# Swaps in a minibinder against a Providencia helix-turn-helix protein

The target is a DNA-binding helix-turn-helix protein from Providencia.

Target sequence: MDIHSVIGLRIKNRRKELGLSGANLADRLHLSQQQISRYENGVNKIPIDHLLDISEILMCPIEWFFNGYKSEIKNNDGLAFDIPNKELQYAAESVIVPSKHHL

Starting binder: PTKKEEERNDKQLISVEKQMHKNQSDYNAKLLKYVGMARRDGGKRAEAAEKIEEARATFEKNFKKLLKELKKTMEKIQ

Here is the predicted structure of the unmutated complex.
């Protein structure tokens, strides 16, 4: 399975996990549904700037889309140390900007 | 591209992915450490905030470098 197919499948699966349709993702990126489908099926090489935008929309680090590439093992094996970034980022923000987060 | 060039590009991509993962993990570990410090001891909140900002700056600097490497590597991959 080539890298473009790996990335595309990860986008599709993460999008579905968040309950987003291909049309929803296409609208947020200002792309056609057909272009999104071609990225998700690995037909078109996705530009890194689009992949970065997608990673923000899908709330995951950009490297998540290709971690474990060239491995038969699931790509979740390196995450045992990681804590959900969103909750940790909120906690860190509360330390940095105490007037906003103590309410 | 030759099989040797494909293998080199794949190794570069794997290396960038591992470095991005490490950068994120190092940042998360520092956040956990300093958030915990501030929560245990309010007198250390300002120190914790400074350390969190330093960790964030390091993360962002490394991420920008790694993103450039990712763009370059992906341009080589067919």
């Amino acid at each position: 399975m080539d890298i473009h197919s790996v990335i595309g499948l990860r986008i599709k699966n993460r999008r579905k996990e968040l309950g987003l349709s291909g049309a929803n993702l296409a609208d947020r990126l200002h792309l056609s549904q057909q272009q999104i489908s071609r990225y998700e099926n690995g037909v078109n090489k996705i530009p890194i700037d689009h992949l970065l935008d997608i990673s923000e929309i899908l709330m995951c680090p950009i490297e998540w889309f290709f971690n474990g590439y060239k491995s038969e093992i699931k790509n979740n094996d390196g995450l045992a140390f990681d804590i959900p970034n969103k909750e940790l980022q909120y906690a860190a923000e509360s330390v940095i900007v105490p007037s906003k987060h103590h309410l | 591209p030759t099989k040797k060039e494909e293998e080199r590009n794949d190794k570069q991509l794997i290396s960038v992915e591992k470095q991005m993962h490490k950068n994120q993990s190092d940042y998360n570990a520092k956040l956990l450490k300093y958030v915990g410090m501030a929560r245990r001891d309010g007198g250390k909140r300002a120190e914790a905030a400074e350390k969190i900002e330093e960790a964030r700056a390091t993360f962002e600097k490394n991420f920008k470098k790694l993103l450039k490497e990712l763009k370059k590597t992906m341009e080589k991959i067919q």

All structures and effects on binding here are computed, not measured.

## Alanine 48 to aspartate, phenylalanine 63 to isoleucine

Problem: In the starting binder, the first reference, Ala48 grazes target Val95 and Phe63 rests on target Leu52 and Ile62. How do aspartate and isoleucine compare?

Solution: The variant underperforms in silico and is dropped. Asp48 still grazes Val95, but Ile63 makes no lasting contact, although binder Leu67 now meets target Ile62. Isoleucine may be too short to replace the ring, but either swap could be responsible.

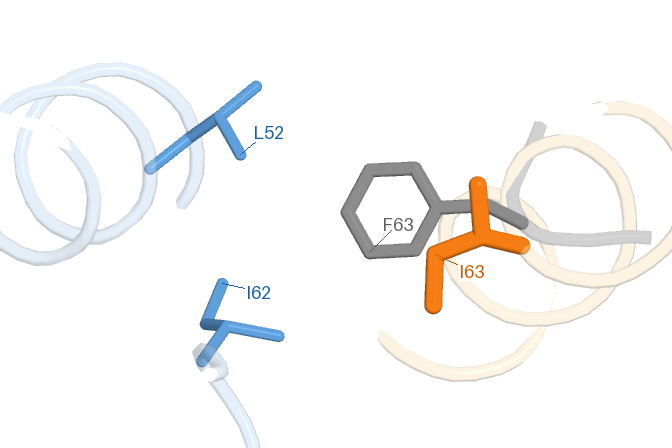
Phenylalanine 63 (gray) to isoleucine (orange), with target Leu52 and Ile62 (blue). Dashes in these pictures mark polar contacts in a single prediction; a bond that most other predictions lack is treated as absent in the text.

## Glutamate 53 to leucine, glutamine 78 to asparagine

Problem: Binder Glu53 lies against target Ile96, and the binder's terminal Gln78 hydrogen-bonds through its backbone to target His4. What do these swaps do?

Solution: They are expected to enhance affinity, and the variant becomes the reference. Leu53 keeps the Ile96 contact, while Asn78 only brushes target His4 and Lys45. Leucine plausibly suits a hydrophobic neighbor better than a carboxylate does, though neither swap is tested alone.

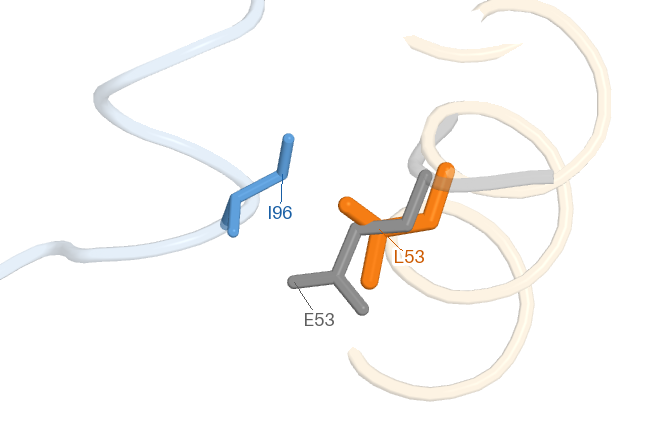
Glutamate 53 to leucine, with target Ile96.

## Histidine 21 to aspartate, alanine 29 to serine

Problem: On the binder's first helix, His21 touches target Phe81, and Ala29 has no steady partner. How does this pair fare?

Solution: The variant is expected to be a much weaker binder and is set aside. It cannot be placed reliably on the target. Repulsion between Asp21 and nearby target Glu63 is one possibility, but serine may contribute.

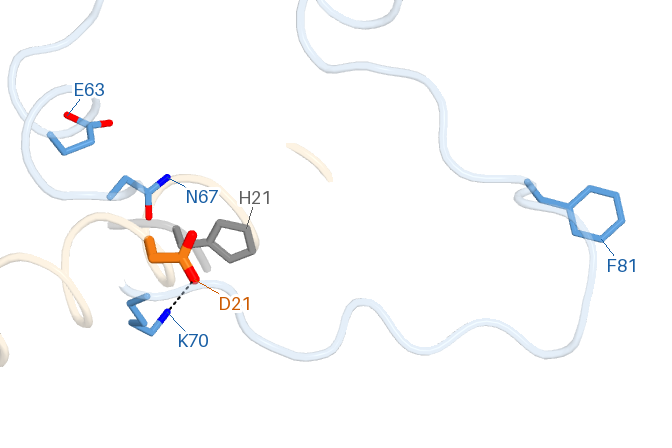
Histidine 21 to aspartate, with target Glu63, Asn67, Lys70 and Phe81.

## Valine 35 to phenylalanine, methionine 74 to leucine

Problem: Binder Val35 sits on target Ala91 and Ala92, and binder Met74 on target Ile3, Ile48 and Phe66. What follows from reshaping both?

Solution: The pair is expected to reduce affinity, so the reference stands. Phe35 meets target Ala91 and Val95, but Leu74 makes only glancing contacts, and binder Lys71 loses its salt bridge to target Asp49. Branched leucine may fit less well than flexible methionine.

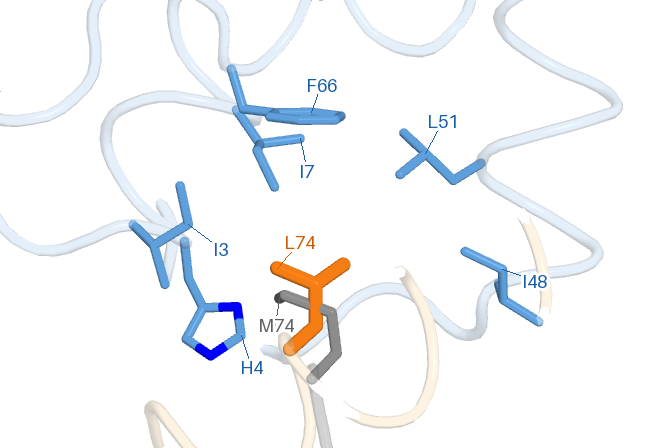
Methionine 74 to leucine, with target Ile3, Ile7, Ile48, Leu51 and Phe66.

## Arginine 45 to tryptophan

Problem: On the binder's second helix, Arg45 leans on target Val95 and hydrogen-bonds to its backbone. What happens with tryptophan?

Solution: The swap is predicted to be highly damaging and is discarded. No dependable complex emerges. The rigid ring probably cannot reproduce arginine's reach to the backbone.

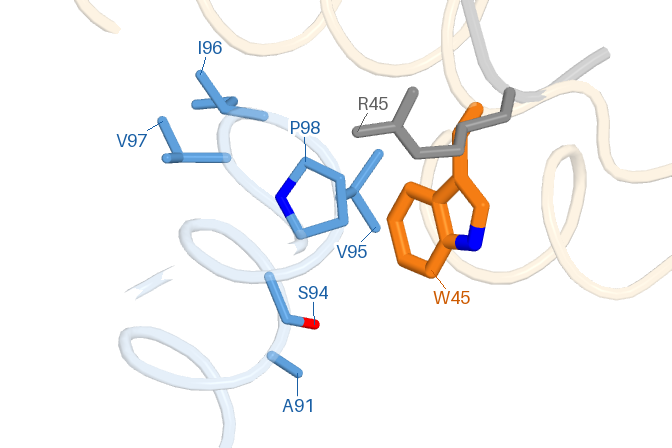
Arginine 45 to tryptophan, overlaid on the reference pose, with target Ser94, Val95 and Pro98.

## Glutamine 24 to arginine

Problem: Binder Gln24 just reaches target Glu63. How does arginine compare?

Solution: This variant outperforms in silico and becomes the reference. Arg24 lies against target Pro61 and forms a salt bridge with Glu63, while binder Met20 leaves target Ile62. Added length and complementary charge likely explain the gain.

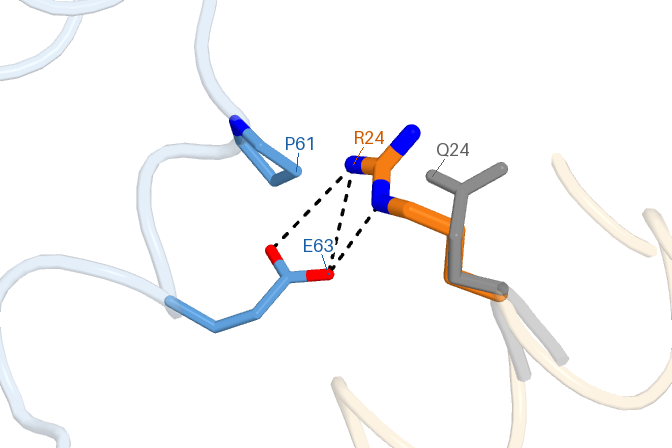
Glutamine 24 to arginine, with target Pro61 and Glu63.

## Histidine 21 to tyrosine

Problem: Binder His21 now skims target Glu63 and Asp82. What does a larger ring do?

Solution: Tyrosine is predicted to be tolerated without benefit, so histidine stays. Tyr21 settles against Glu63, a contact that apparently adds little.

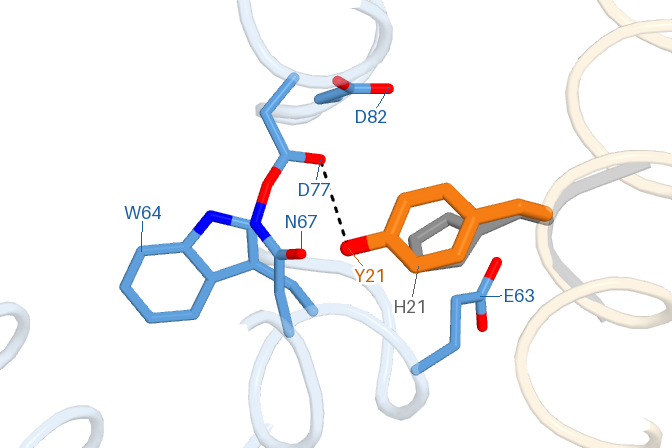
Histidine 21 to tyrosine, with target Glu63, Asn67 and Asp82.

## Lysine 18 to glutamate, leucine 32 to phenylalanine

Problem: Binder Lys18 has no regular target contact, while binder Leu32 touches target Leu88. What comes of a charge reversal and a new ring?

Solution: Expected affinity is about the same, and neither swap is kept. Glu18 finds no partner and Phe32 still meets Leu88, which seems to accept either hydrophobic side chain.

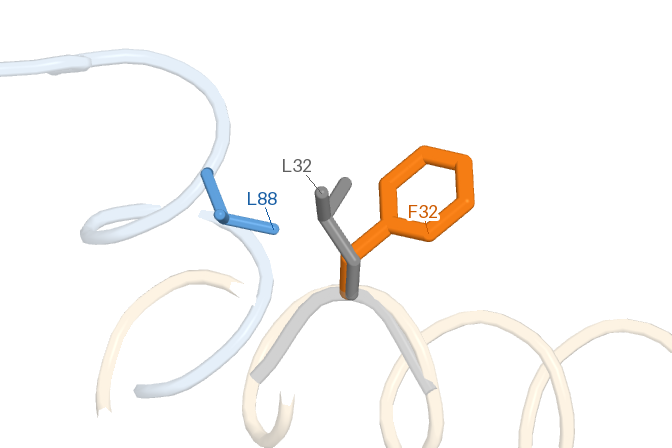
Leucine 32 to phenylalanine, with target Leu88.

## Arginine 24 to tryptophan, tyrosine 27 to leucine

Problem: Binder Arg24 engages target Pro61 and Glu63, and binder Tyr27 brushes target Gln89. How do more hydrophobic replacements fare?

Solution: The variant underperforms severely in silico and is dropped. Its placement is uncertain, but tryptophan cannot form the Glu63 salt bridge, a plausible cost. This pair alone cannot separate the two swaps.

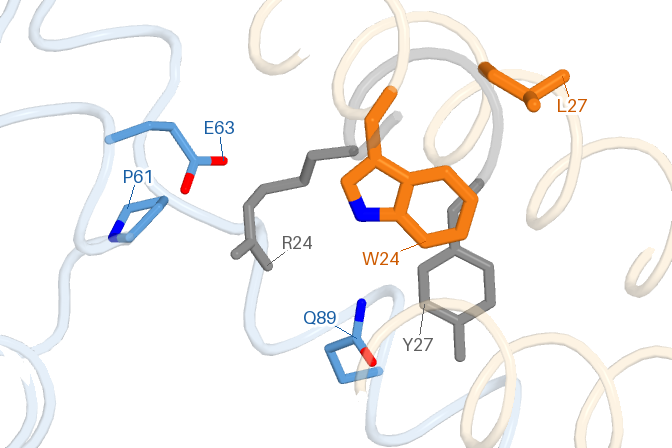
Arginine 24 to tryptophan and tyrosine 27 to leucine, overlaid on the reference pose, with target Pro61, Glu63 and Gln89.

## Isoleucine 14 to valine, methionine 20 to arginine

Problem: Binder Ile14 contacts target Lys70, and binder Met20 contacts target Glu63. What if one shrinks and the other gains a charge?

Solution: Together they are expected to reduce affinity sharply, and the reference holds. There is no trustworthy structure to inspect. Despite the nearby glutamate, arginine may bring charge too close to hydrophobic target Ile62 and Phe66; the smaller valine could also matter.

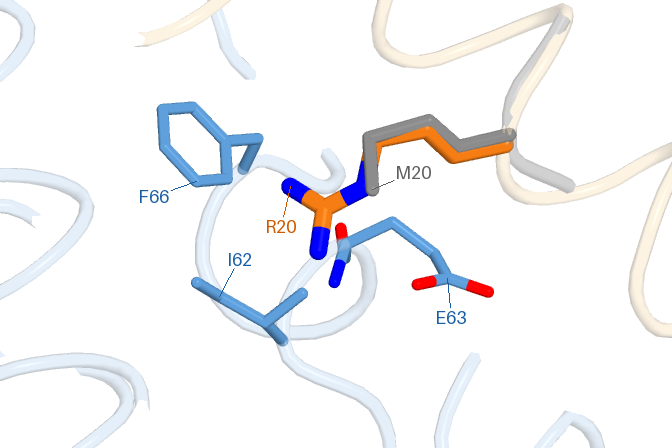
Methionine 20 to arginine, overlaid on the reference pose, with target Ile62, Glu63 and Phe66.

## Tyrosine 27 to leucine

Problem: Binder Tyr27 lightly touches target Gln89. What does leucine do on its own?

Solution: It is predicted to be neutral and is not adopted. Leu27 has no stable contact, while binder Asn28 gains one with target Leu88. This points to tryptophan 24 as the likely main cause of the earlier pair's large loss.

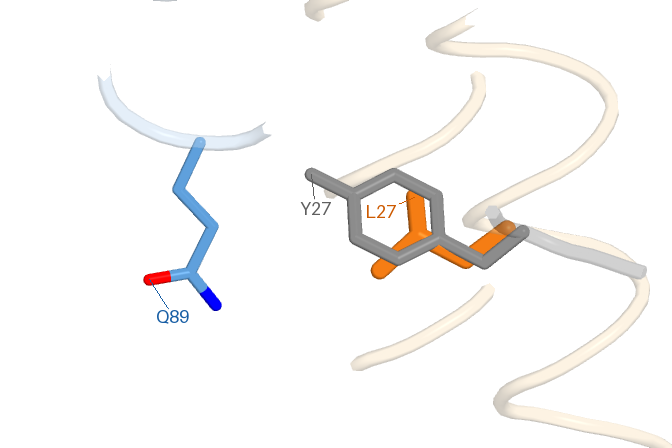
Tyrosine 27 to leucine, with target Gln89.

## Histidine 21 to threonine, valine 35 to phenylalanine

Problem: Binder His21 skims target Glu63 and Asp82, and binder Val35 covers target Ala91 and Ala92. How does this combination perform?

Solution: It roughly matches the reference in silico and is not kept. Thr21 hydrogen-bonds to target Asn67 and Phe35 adds target Val95, but losses elsewhere, including binder Arg45's hydrogen bond, may offset these. Phenylalanine's acceptance here suggests that leucine 74 was the earlier liability.

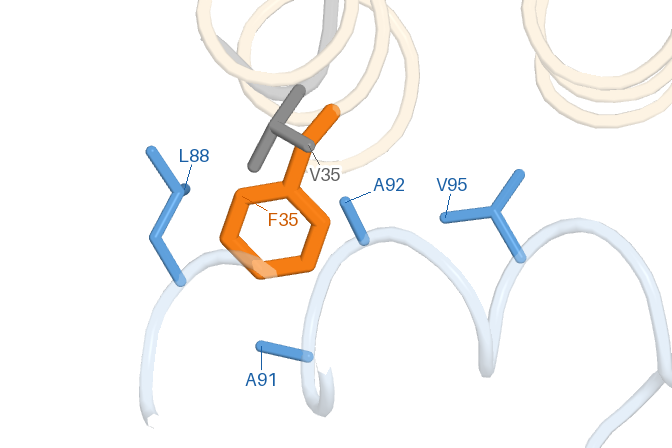
Valine 35 to phenylalanine, with target Leu88, Ala91, Ala92 and Val95.

## Glutamate 17 to isoleucine, serine 25 to alanine

Problem: Binder Glu17 lies on target Phe66, while binder Ser25 lacks a consistent contact. What do nonpolar replacements do?

Solution: The pair is predicted to be advantageous and enters the reference. Ile17 touches target Phe66 and Ile73; Ala25 remains unengaged. Binder Ile14 shifts from target Lys70 to Tyr69 and Glu72, and binder Lys18 forms a salt bridge with that glutamate. A better hydrophobic match probably helps, though alanine may also stabilize the helix.

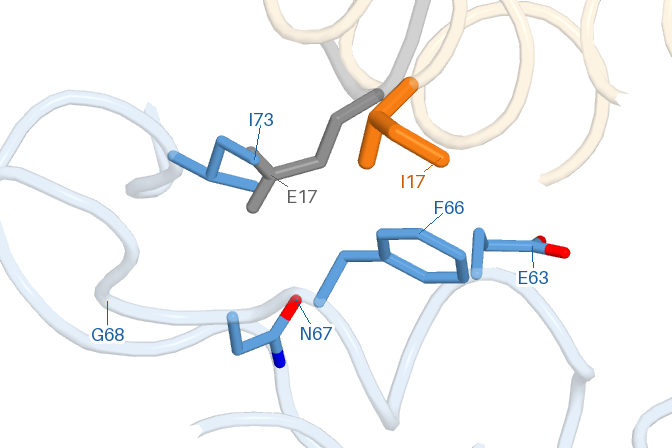
Glutamate 17 to isoleucine, with target Phe66, Asn67 and Ile73.

## Histidine 21 to lysine

Problem: Binder His21 now rests on target Glu63, hydrogen-bonding to its backbone and to target Asn67. Does a positive charge change anything?

Solution: Predicted affinity hardly moves, and histidine remains. Lys21 keeps both partners but lacks the backbone bond. It forms no salt bridge, perhaps explaining why the charge brings no gain.

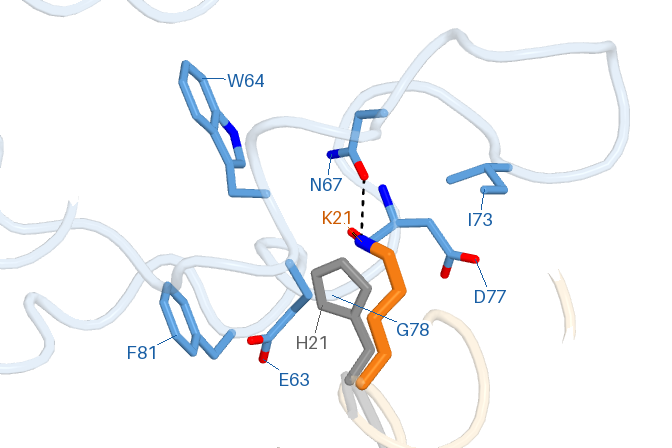
Histidine 21 to lysine, with target Glu63, Trp64 and Asn67.

## Leucine 31 to valine, isoleucine 77 to phenylalanine

Problem: Binder Leu31 meets target Leu88 and Ala92, and Ile77, in the binder's tail, hydrogen-bonds through its backbone to target Lys45. What does resizing them do?

Solution: The variant is expected to bind about equally well, leaving the reference unchanged. Those contacts persist, and Phe77 adds target Ile3. The contacts do not explain why this brings no benefit.

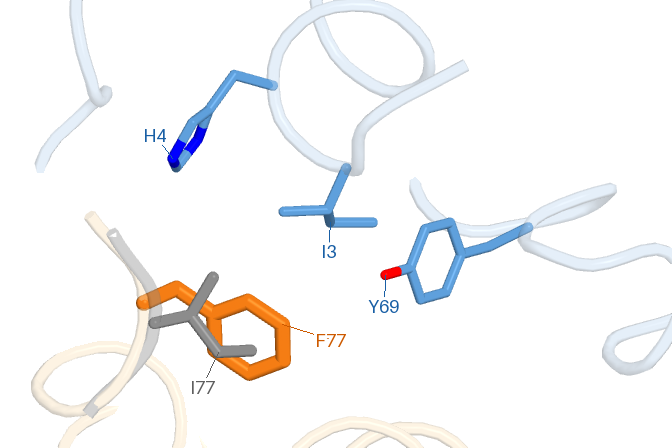
Isoleucine 77 to phenylalanine, with target Ile3, His4 and Tyr69.

## Arginine 56 to leucine

Problem: Binder Arg56 forms a salt bridge with target Glu93, near target Ile96. How does leucine fare here?

Solution: The variant is expected to be a far weaker binder and is rejected. No convincing bound arrangement is found, probably because leucine cannot replace the charge pairing.

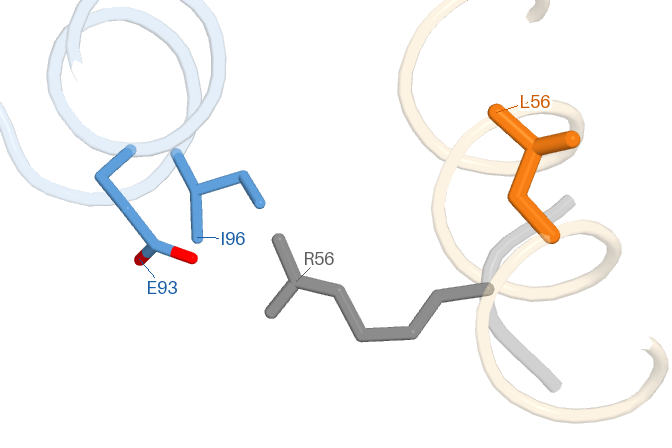
Arginine 56 to leucine, overlaid on the reference pose, with target Glu93 and Ile96.

## The best design and what the target favors

The best variant far outperforms the start in silico. It carries glutamate 17 to isoleucine, glutamine 24 to arginine, serine 25 to alanine, glutamate 53 to leucine and glutamine 78 to asparagine.

Final binder: PTKKEEERNDKQLISVIKQMHKNRADYNAKLLKYVGMARRDGGKRAEAAEKILEARATFEKNFKKLLKELKKTMEKIN

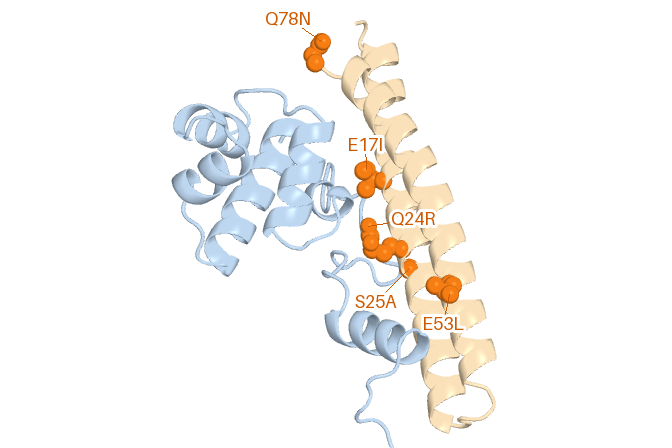
The final complex, with the target pale blue, the binder pale orange and side chains that differ from the start as orange spheres.

The predictions favor hydrophobic side chains over two target patches. Binder Leu13, Ile17, Phe63, Leu70 and Met74 cover the one around target Ile48, Ile62 and Phe66. Binder Leu31, Val35, Ile52 and Leu53 follow the target helix from Leu88 to Ile96.

They also favor three binder arginines: Arg24 for target Glu63, Arg56 for target Glu93, and Arg45 for the backbone of target Val95. Binder positions 21, 27, 31, 32, 35 and 77 allow some variety.

The clearest thing to avoid is replacing those arginines with hydrophobic residues. With less certainty, because the swaps come in pairs, the predictions also disfavor aspartate at binder position 21, arginine at 20, isoleucine at 63 and leucine at 74.